Interviewer: What is the target?

Designer: A DUF4286 family protein from Duncaniella. The binder is a nanobody.

Interviewer: The target sequence is: MTILNTTYYVHETVDAEFRRWVTDVYFPSALNIGGLVKPVFARISMPPQEGMSGYAVQLMAENKETAELWHDNHAADLRAKLSGLMGEKMLFFTTYMEILNP

The starting nanobody is: QVQLQESGGGLVQAGGSLRLSCAVSGSFDSILNNGWYRQAPGKQREFVASIERRGSTDYRDSVKGRFTISRDNAKNTVYLQMNSLKPEDTAVYYCNAAYIEASGYITIDLYWGQGTQVTVSS

In silico complex, binder last:
Amino acid sequence: MTILNTTYYVHETVDAEFRRWVTDVYFPSALNIGGLVKPVFARISMPPQEGMSGYAVQLMAENKETAELWHDNHAADLRAKLSGLMGEKMLFFTTYMEILNP
Amino acid sequence: QVQLQESGGGLVQAGGSLRLSCAVSGSFDSILNNGWYRQAPGKQREFVASIERRGSTDYRDSVKGRFTISRDNAKNTVYLQMNSLKPEDTAVYYCNAAYIEASGYITIDLYWGQGTQVTVSS
């Protein structure tokens, strides 16, 4: 299985709205589209910069190709309003991790 | 030290096109995200478009379908093709690059260009 991970760095002034978007919009929509399971939402313990918080927003796919295709087809549409609202106060990047075993 | 240099701005009539370029002096392999932002006088800097390392793109709703972000890894350059330009697109356009921090932590170094002016006349 492959983790589709998106790391977000957000300014403190938009932190609460970002967290609400992840739980109320992104995860429900991603699960409804299908192909992804087992959402994980974690705060990164080391802050990236003063006045910012880092977050890992994760879902699991059957394999890397499924995770990549899902992200390429759906993530931008789900983020569109958030990106416009957050402006430079939100940065993100996506990485893929193969789950080797518990 | 990473440096970003925008070019390609100018004056254009509504309905016209411009192509912005962002030359990056650092390694392209270490870039996680490249973005274009814009700032009109008296306004906050706003998101326009971004492209992730794998080529996945995000757009501000008001430019989707008119603007295209792309990367040329051989030239270490990020582009913003702007078509069907409107007076409300008038702004200084900035590019940025997010790099993995050299210390190896799960953090990034963020670099900004100096900006290029785009003016769209009615």

Where is the site?

Designer: It spans the target's strand residues Y9, L91 to T94 and Y96, a helical stretch from E68 to G84, and loop residues G87 and E88. Numbering is sequential along each chain, not an antibody scheme. All structures and changes in binding here are computed, with none measured.

Interviewer: Take T57N/I106R. In CDR2, T57 grazes the target's A76, while in CDR3 the backbone of I106 hydrogen-bonds to the target's Y9. What happens?

Designer: The mutant ranks far lower than the starting design, and no reliable pose emerges. With two mutations and no contacts to inspect, neither can be singled out.

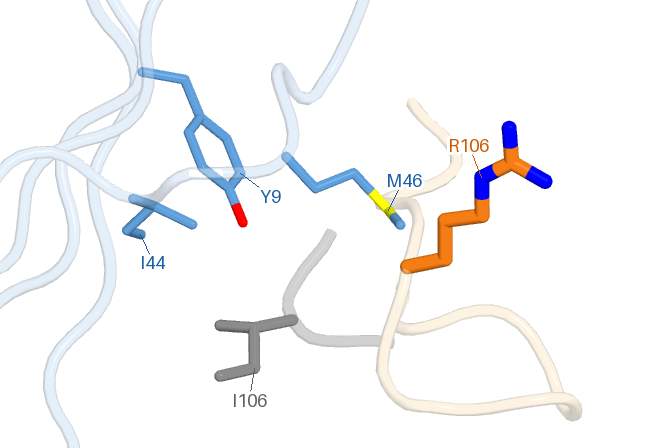
I106R, with the mutant laid onto the earlier pose near the target's Y9, I44 and M46, showing the old side chain in gray, the new in orange and target residues in blue. Each close-up shows one of several predicted models, with close polar atoms joined by dashes; the description keeps to bonds found in a majority of the models.

Interviewer: What about Y59F/N96S? Y59 in CDR2 brushes the target's A80, and N96 in CDR3 brushes its L91.

Designer: It underperforms in silico. F59 keeps its light touch, S96 has no stable contact, and the binder's R45 loses its salt bridge to the target's E88. That loss may contribute, though either mutation could cause it.

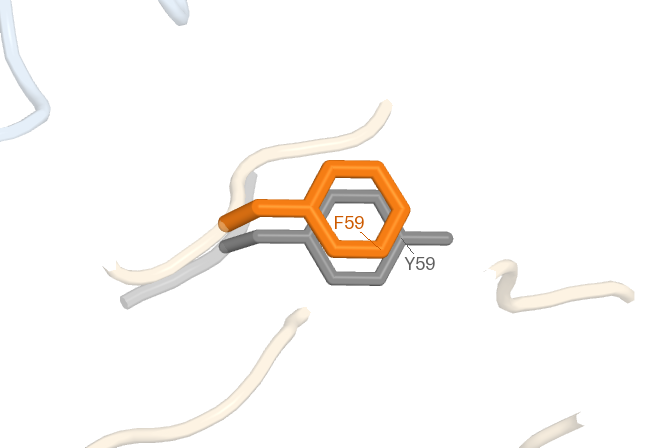
Y59F, with no target residue close enough to draw.

Interviewer: N34S shortens a CDR1 residue that has no steady contact with the target. How does it fare?

Designer: It ranks higher and becomes the working design. S34 makes no steady contact either, so the interface offers no explanation. The smaller side chain might help the loop settle.

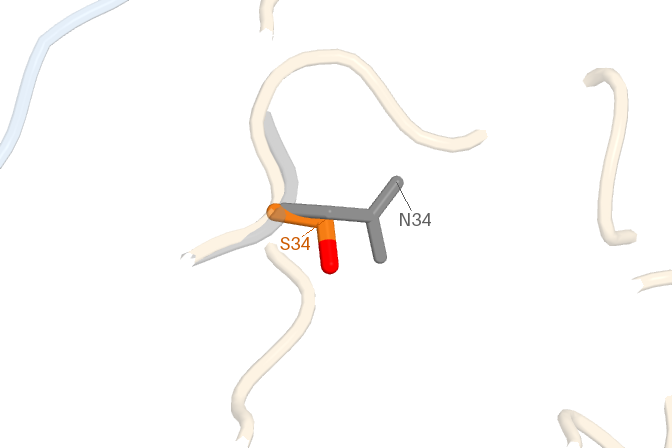
N34S, with no target residue within drawing range.

Interviewer: S56 in CDR2 lightly touches the target's H71 and D72. What does S56R do?

Designer: It ranks far below the working design. Arginine might seem a natural partner for the target's D72, but it only skims D72 and A76. Meanwhile the binder's E52 loses a hydrogen bond to the target's T94 and sits close to D72, acid against acid. The long side chain probably disturbs the neighboring polar network.

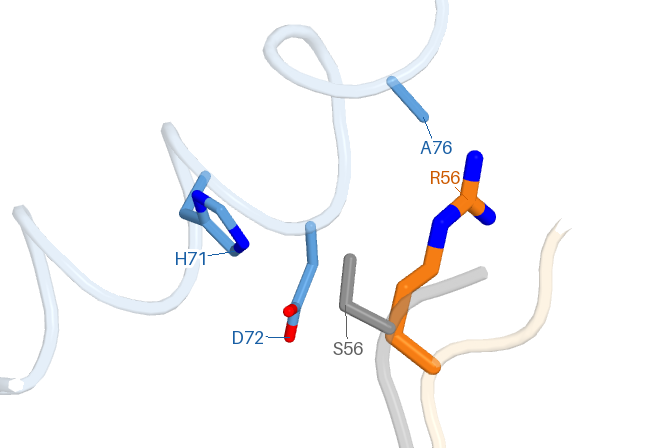
S56R beside the target's H71, D72 and A76.

Interviewer: And T57W alone, at the threonine that grazes the target's A76?

Designer: The mutant underperforms badly in silico, with no trustworthy pose. Tryptophan may be too bulky for this part of CDR2, though there are no contacts to confirm that.

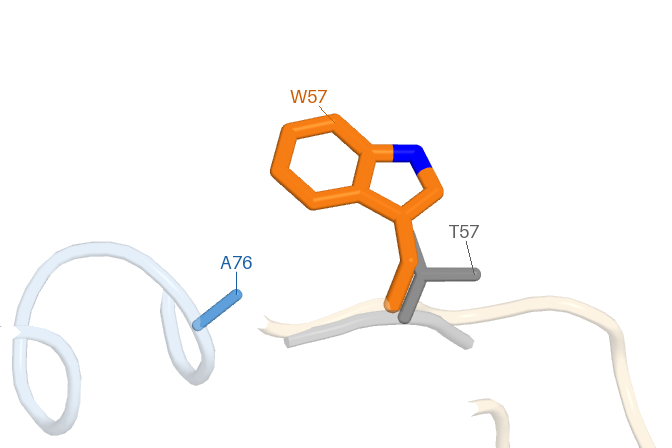
T57W near the target's A76.

Interviewer: Consider L32P/L110F. L32 in CDR1 rests on the target's F93, and L110 in CDR3 on its L91.

Designer: That pair ranks much lower. P32 still meets F93, and F110 spreads across the target's Y9, L91, F92 and F93. The binder's I108 gains a backbone hydrogen bond to Y9 but cedes L91 to the binder's W112, and E52 again loses a hydrogen bond to the target's T94. Proline may distort CDR1, or phenylalanine may shift the fit. More contacts need not mean a better design.

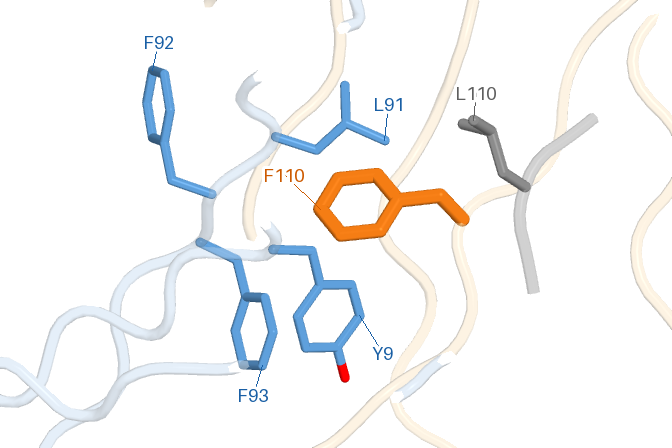
L110F with the target's Y9, L91, F92 and F93.

Interviewer: I100M/D109N changes two CDR3 residues, neither in steady contact with the target. Does it matter?

Designer: It outperforms the working design in silico, and both mutations carry forward. Neither new residue makes a steady contact, and the binder's I108 even loses packing against the target's L91. Removing a negative charge or altering the loop's shape could help, but the contacts don't say why, or which mutation counts.

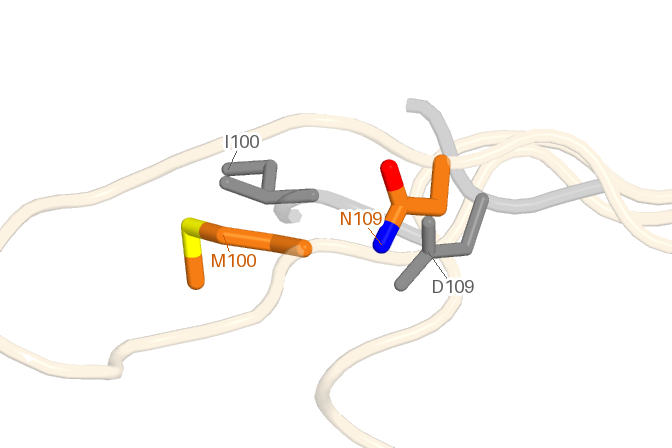
I100M/D109N, with no target residue near enough to show.

Interviewer: A98 in CDR3 only just reaches the target's L91 and F93. What about A98L?

Designer: This one ranks higher and is the new working design. L98 packs against the target's Y9 and L91, probably filling hydrophobic space that alanine leaves open. The gain comes despite lost framework packing, of Y37 against the target's G87 and R45 against its E88.

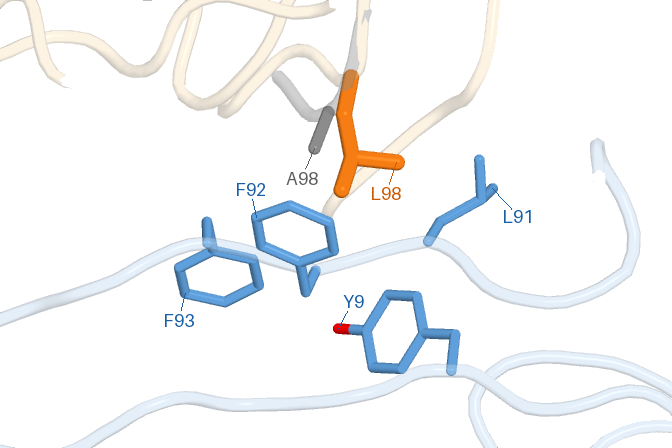
A98L among the target's Y9, L91, F92 and F93.

Interviewer: D58 in CDR2 lies against the target's A76 and F92 and forms a salt bridge with its R79. How does D58W do?

Designer: It ranks lower. W58 hydrogen-bonds to the backbone of the target's R79 and packs broadly, from R79 through M90 to F92. The binder's E52 takes over the R79 salt bridge, while R45 loses its bridge to the target's E88 and F47 leaves the target's S83. The added surface apparently doesn't make up for the missing charge and the rearrangement.

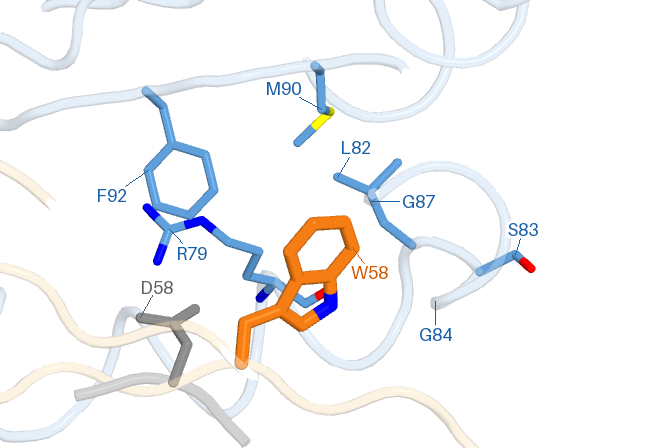
D58W with the target's R79, L82, S83, G84, G87, M90 and F92.

Interviewer: And D58A, trimming that same salt-bridging aspartate?

Designer: In silico it underperforms by a wide margin. A58 has no steady contact. The binder's E52 again pairs with the target's R79, and R54 loses its hydrogen bond to the backbone of the target's E68. Both replacements suggest that an acid belongs at 58, with tryptophan's packing perhaps softening the loss.

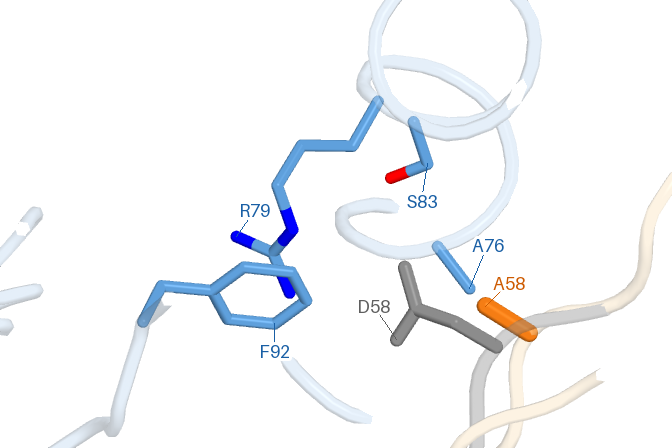
D58A near the target's A76, R79, S83 and F92.

Interviewer: T57R/L98A changes the threonine skimming the target's A76 and the leucine packed against its Y9 and L91. What is the result?

Designer: The mutant ranks lower. R57 merely skims A76, and A98 keeps only a faint touch on the target's F93. The binder's Y37 and R45 recover their earlier packing, which doesn't rescue it. The drop fits the benefit seen for L98, although the arginine may share responsibility.

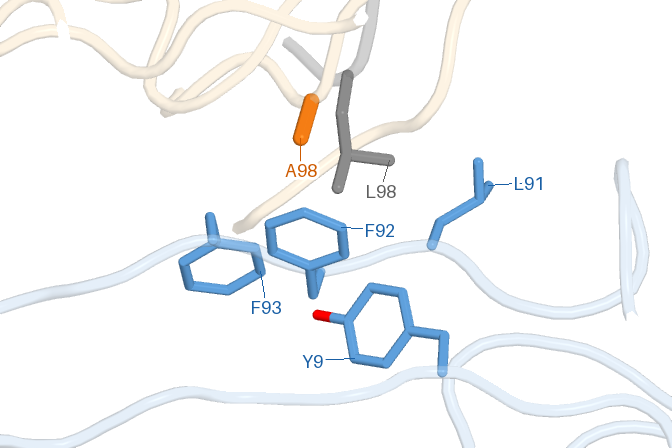
L98A with the target's Y9, L91, F92 and F93.

Interviewer: I108 in CDR3 packs against the target's Y9 and F93. What comes of I108S?

Designer: It underperforms the working design in silico. S108 still touches F93 and makes a backbone hydrogen bond to Y9, but no longer packs against that ring. The binder's R54 also loses its hydrogen bond to the target's E68 backbone. A small polar residue probably covers this aromatic patch less well.

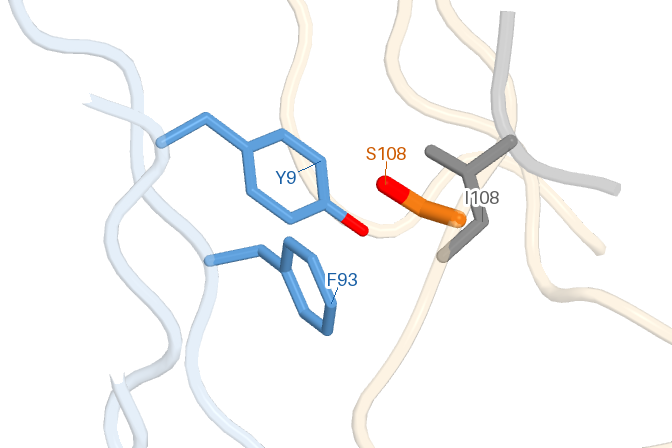
I108S beside the target's Y9 and F93.

Interviewer: How about E52N/N96L? E52 in CDR2 hydrogen-bonds to the target's H71 and to T94, including its backbone, and packs against F92. N96 just brushes the target's L91.

Designer: It ranks far lower, and no dependable pose is found. Asparagine is shorter and uncharged, so it may fail to hold glutamate's hydrogen bonds. That is an inference, since N96L could also be responsible.

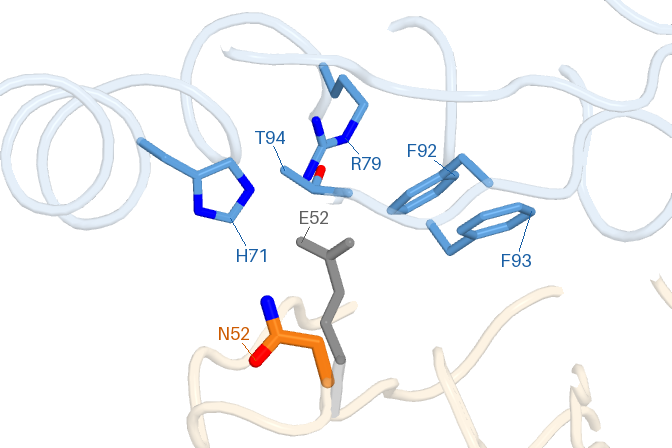
E52N with the target's H71, R79, F92, F93 and T94.

Interviewer: What does T57I do to that light contact with the target's A76?

Designer: It ranks about level, so the working design keeps threonine. I57 grazes A76 just as before, and the binder's R45 regains packing against the target's E88. Isoleucine shares threonine's branching near the backbone, which may be why it is tolerated where tryptophan is not.

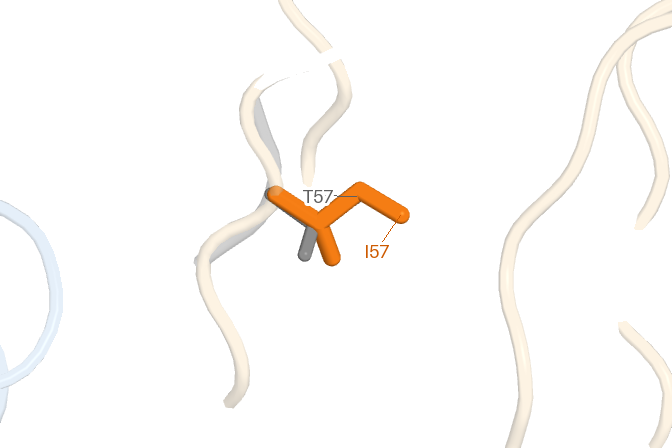
T57I, with no target residue close enough to appear.

Interviewer: Take N33R/L98Y. N33 in CDR1 hydrogen-bonds to the backbone of the target's F92, and L98 sits against its Y9 and L91.

Designer: The pair underperforms heavily in silico. R33 keeps the hydrogen bond and packs against F92, but brings a positive charge close to the target's R79. Y98 retains L91 and loses Y9. The binder's E52 and L110 also lose their packing against F92 and L91, respectively. Repulsion and crowding are both plausible, and can't be separated here.

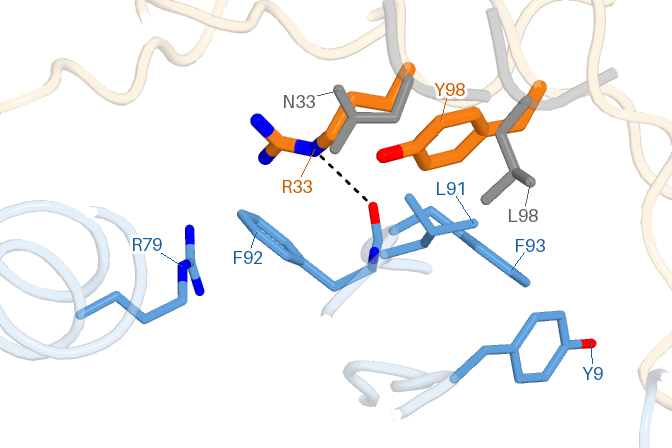
N33R/L98Y with the target's Y9, R79, L91, F92 and F93.

Interviewer: And Y99T/M100L, at two CDR3 residues with no steady target contact?

Designer: The ranking is essentially unchanged, and the mutations aren't kept. Neither new residue makes a steady contact, so these positions seem to allow some variety.

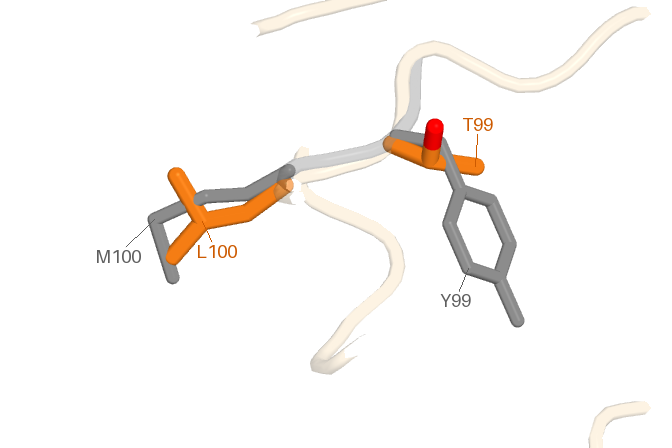
Y99T/M100L, with no target residue in range to draw.

Interviewer: Which design is best overall?

Designer: The one carrying N34S/A98L/I100M/D109N. It ranks far higher than the start and has a confidently predicted interface, though whether it really binds is unknown.

Its sequence is: QVQLQESGGGLVQAGGSLRLSCAVSGSFDSILNSGWYRQAPGKQREFVASIERRGSTDYRDSVKGRFTISRDNAKNTVYLQMNSLKPEDTAVYYCNALYMEASGYITINLYWGQGTQVTVSS

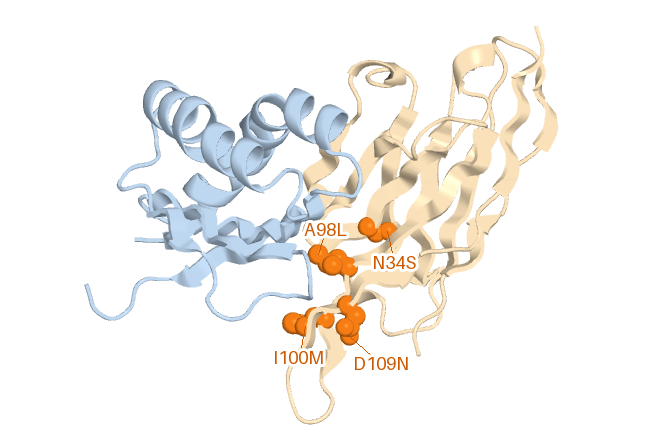
The whole final complex, with the target pale blue, the binder pale orange and side chains that differ from the start as orange spheres.

Interviewer: So what does this target want from a binder?

Designer: The predictions favor hydrophobic side chains over the target's Y9, L91 and F93, supplied by the binder's L32, L98, I108 and L110. Leucine beats alanine at 98, and isoleucine beats serine at 108.

Beside that patch, they favor an intact polar network. The binder's D58 pairs with the target's R79, E52 hydrogen-bonds to the target's H71 and T94, and N33 to its F92 backbone. The binder's R54, K64 and R45 form salt bridges with the target's D72, D77 and E88, respectively, while framework residues Y37, W112 and F47 pack against the target's E88 and S83. Away from direct contact, serine at 34 and the M100/N109 pair are favored for reasons that remain unclear.

In the binder, the predictions argue against removing the acid at 58, or placing arginine at 56 or tryptophan at 57. Less certainly, because these changes come in pairs, they discourage replacing E52, adding positive charge near the target's R79, and putting aromatic rings at 98 or 110.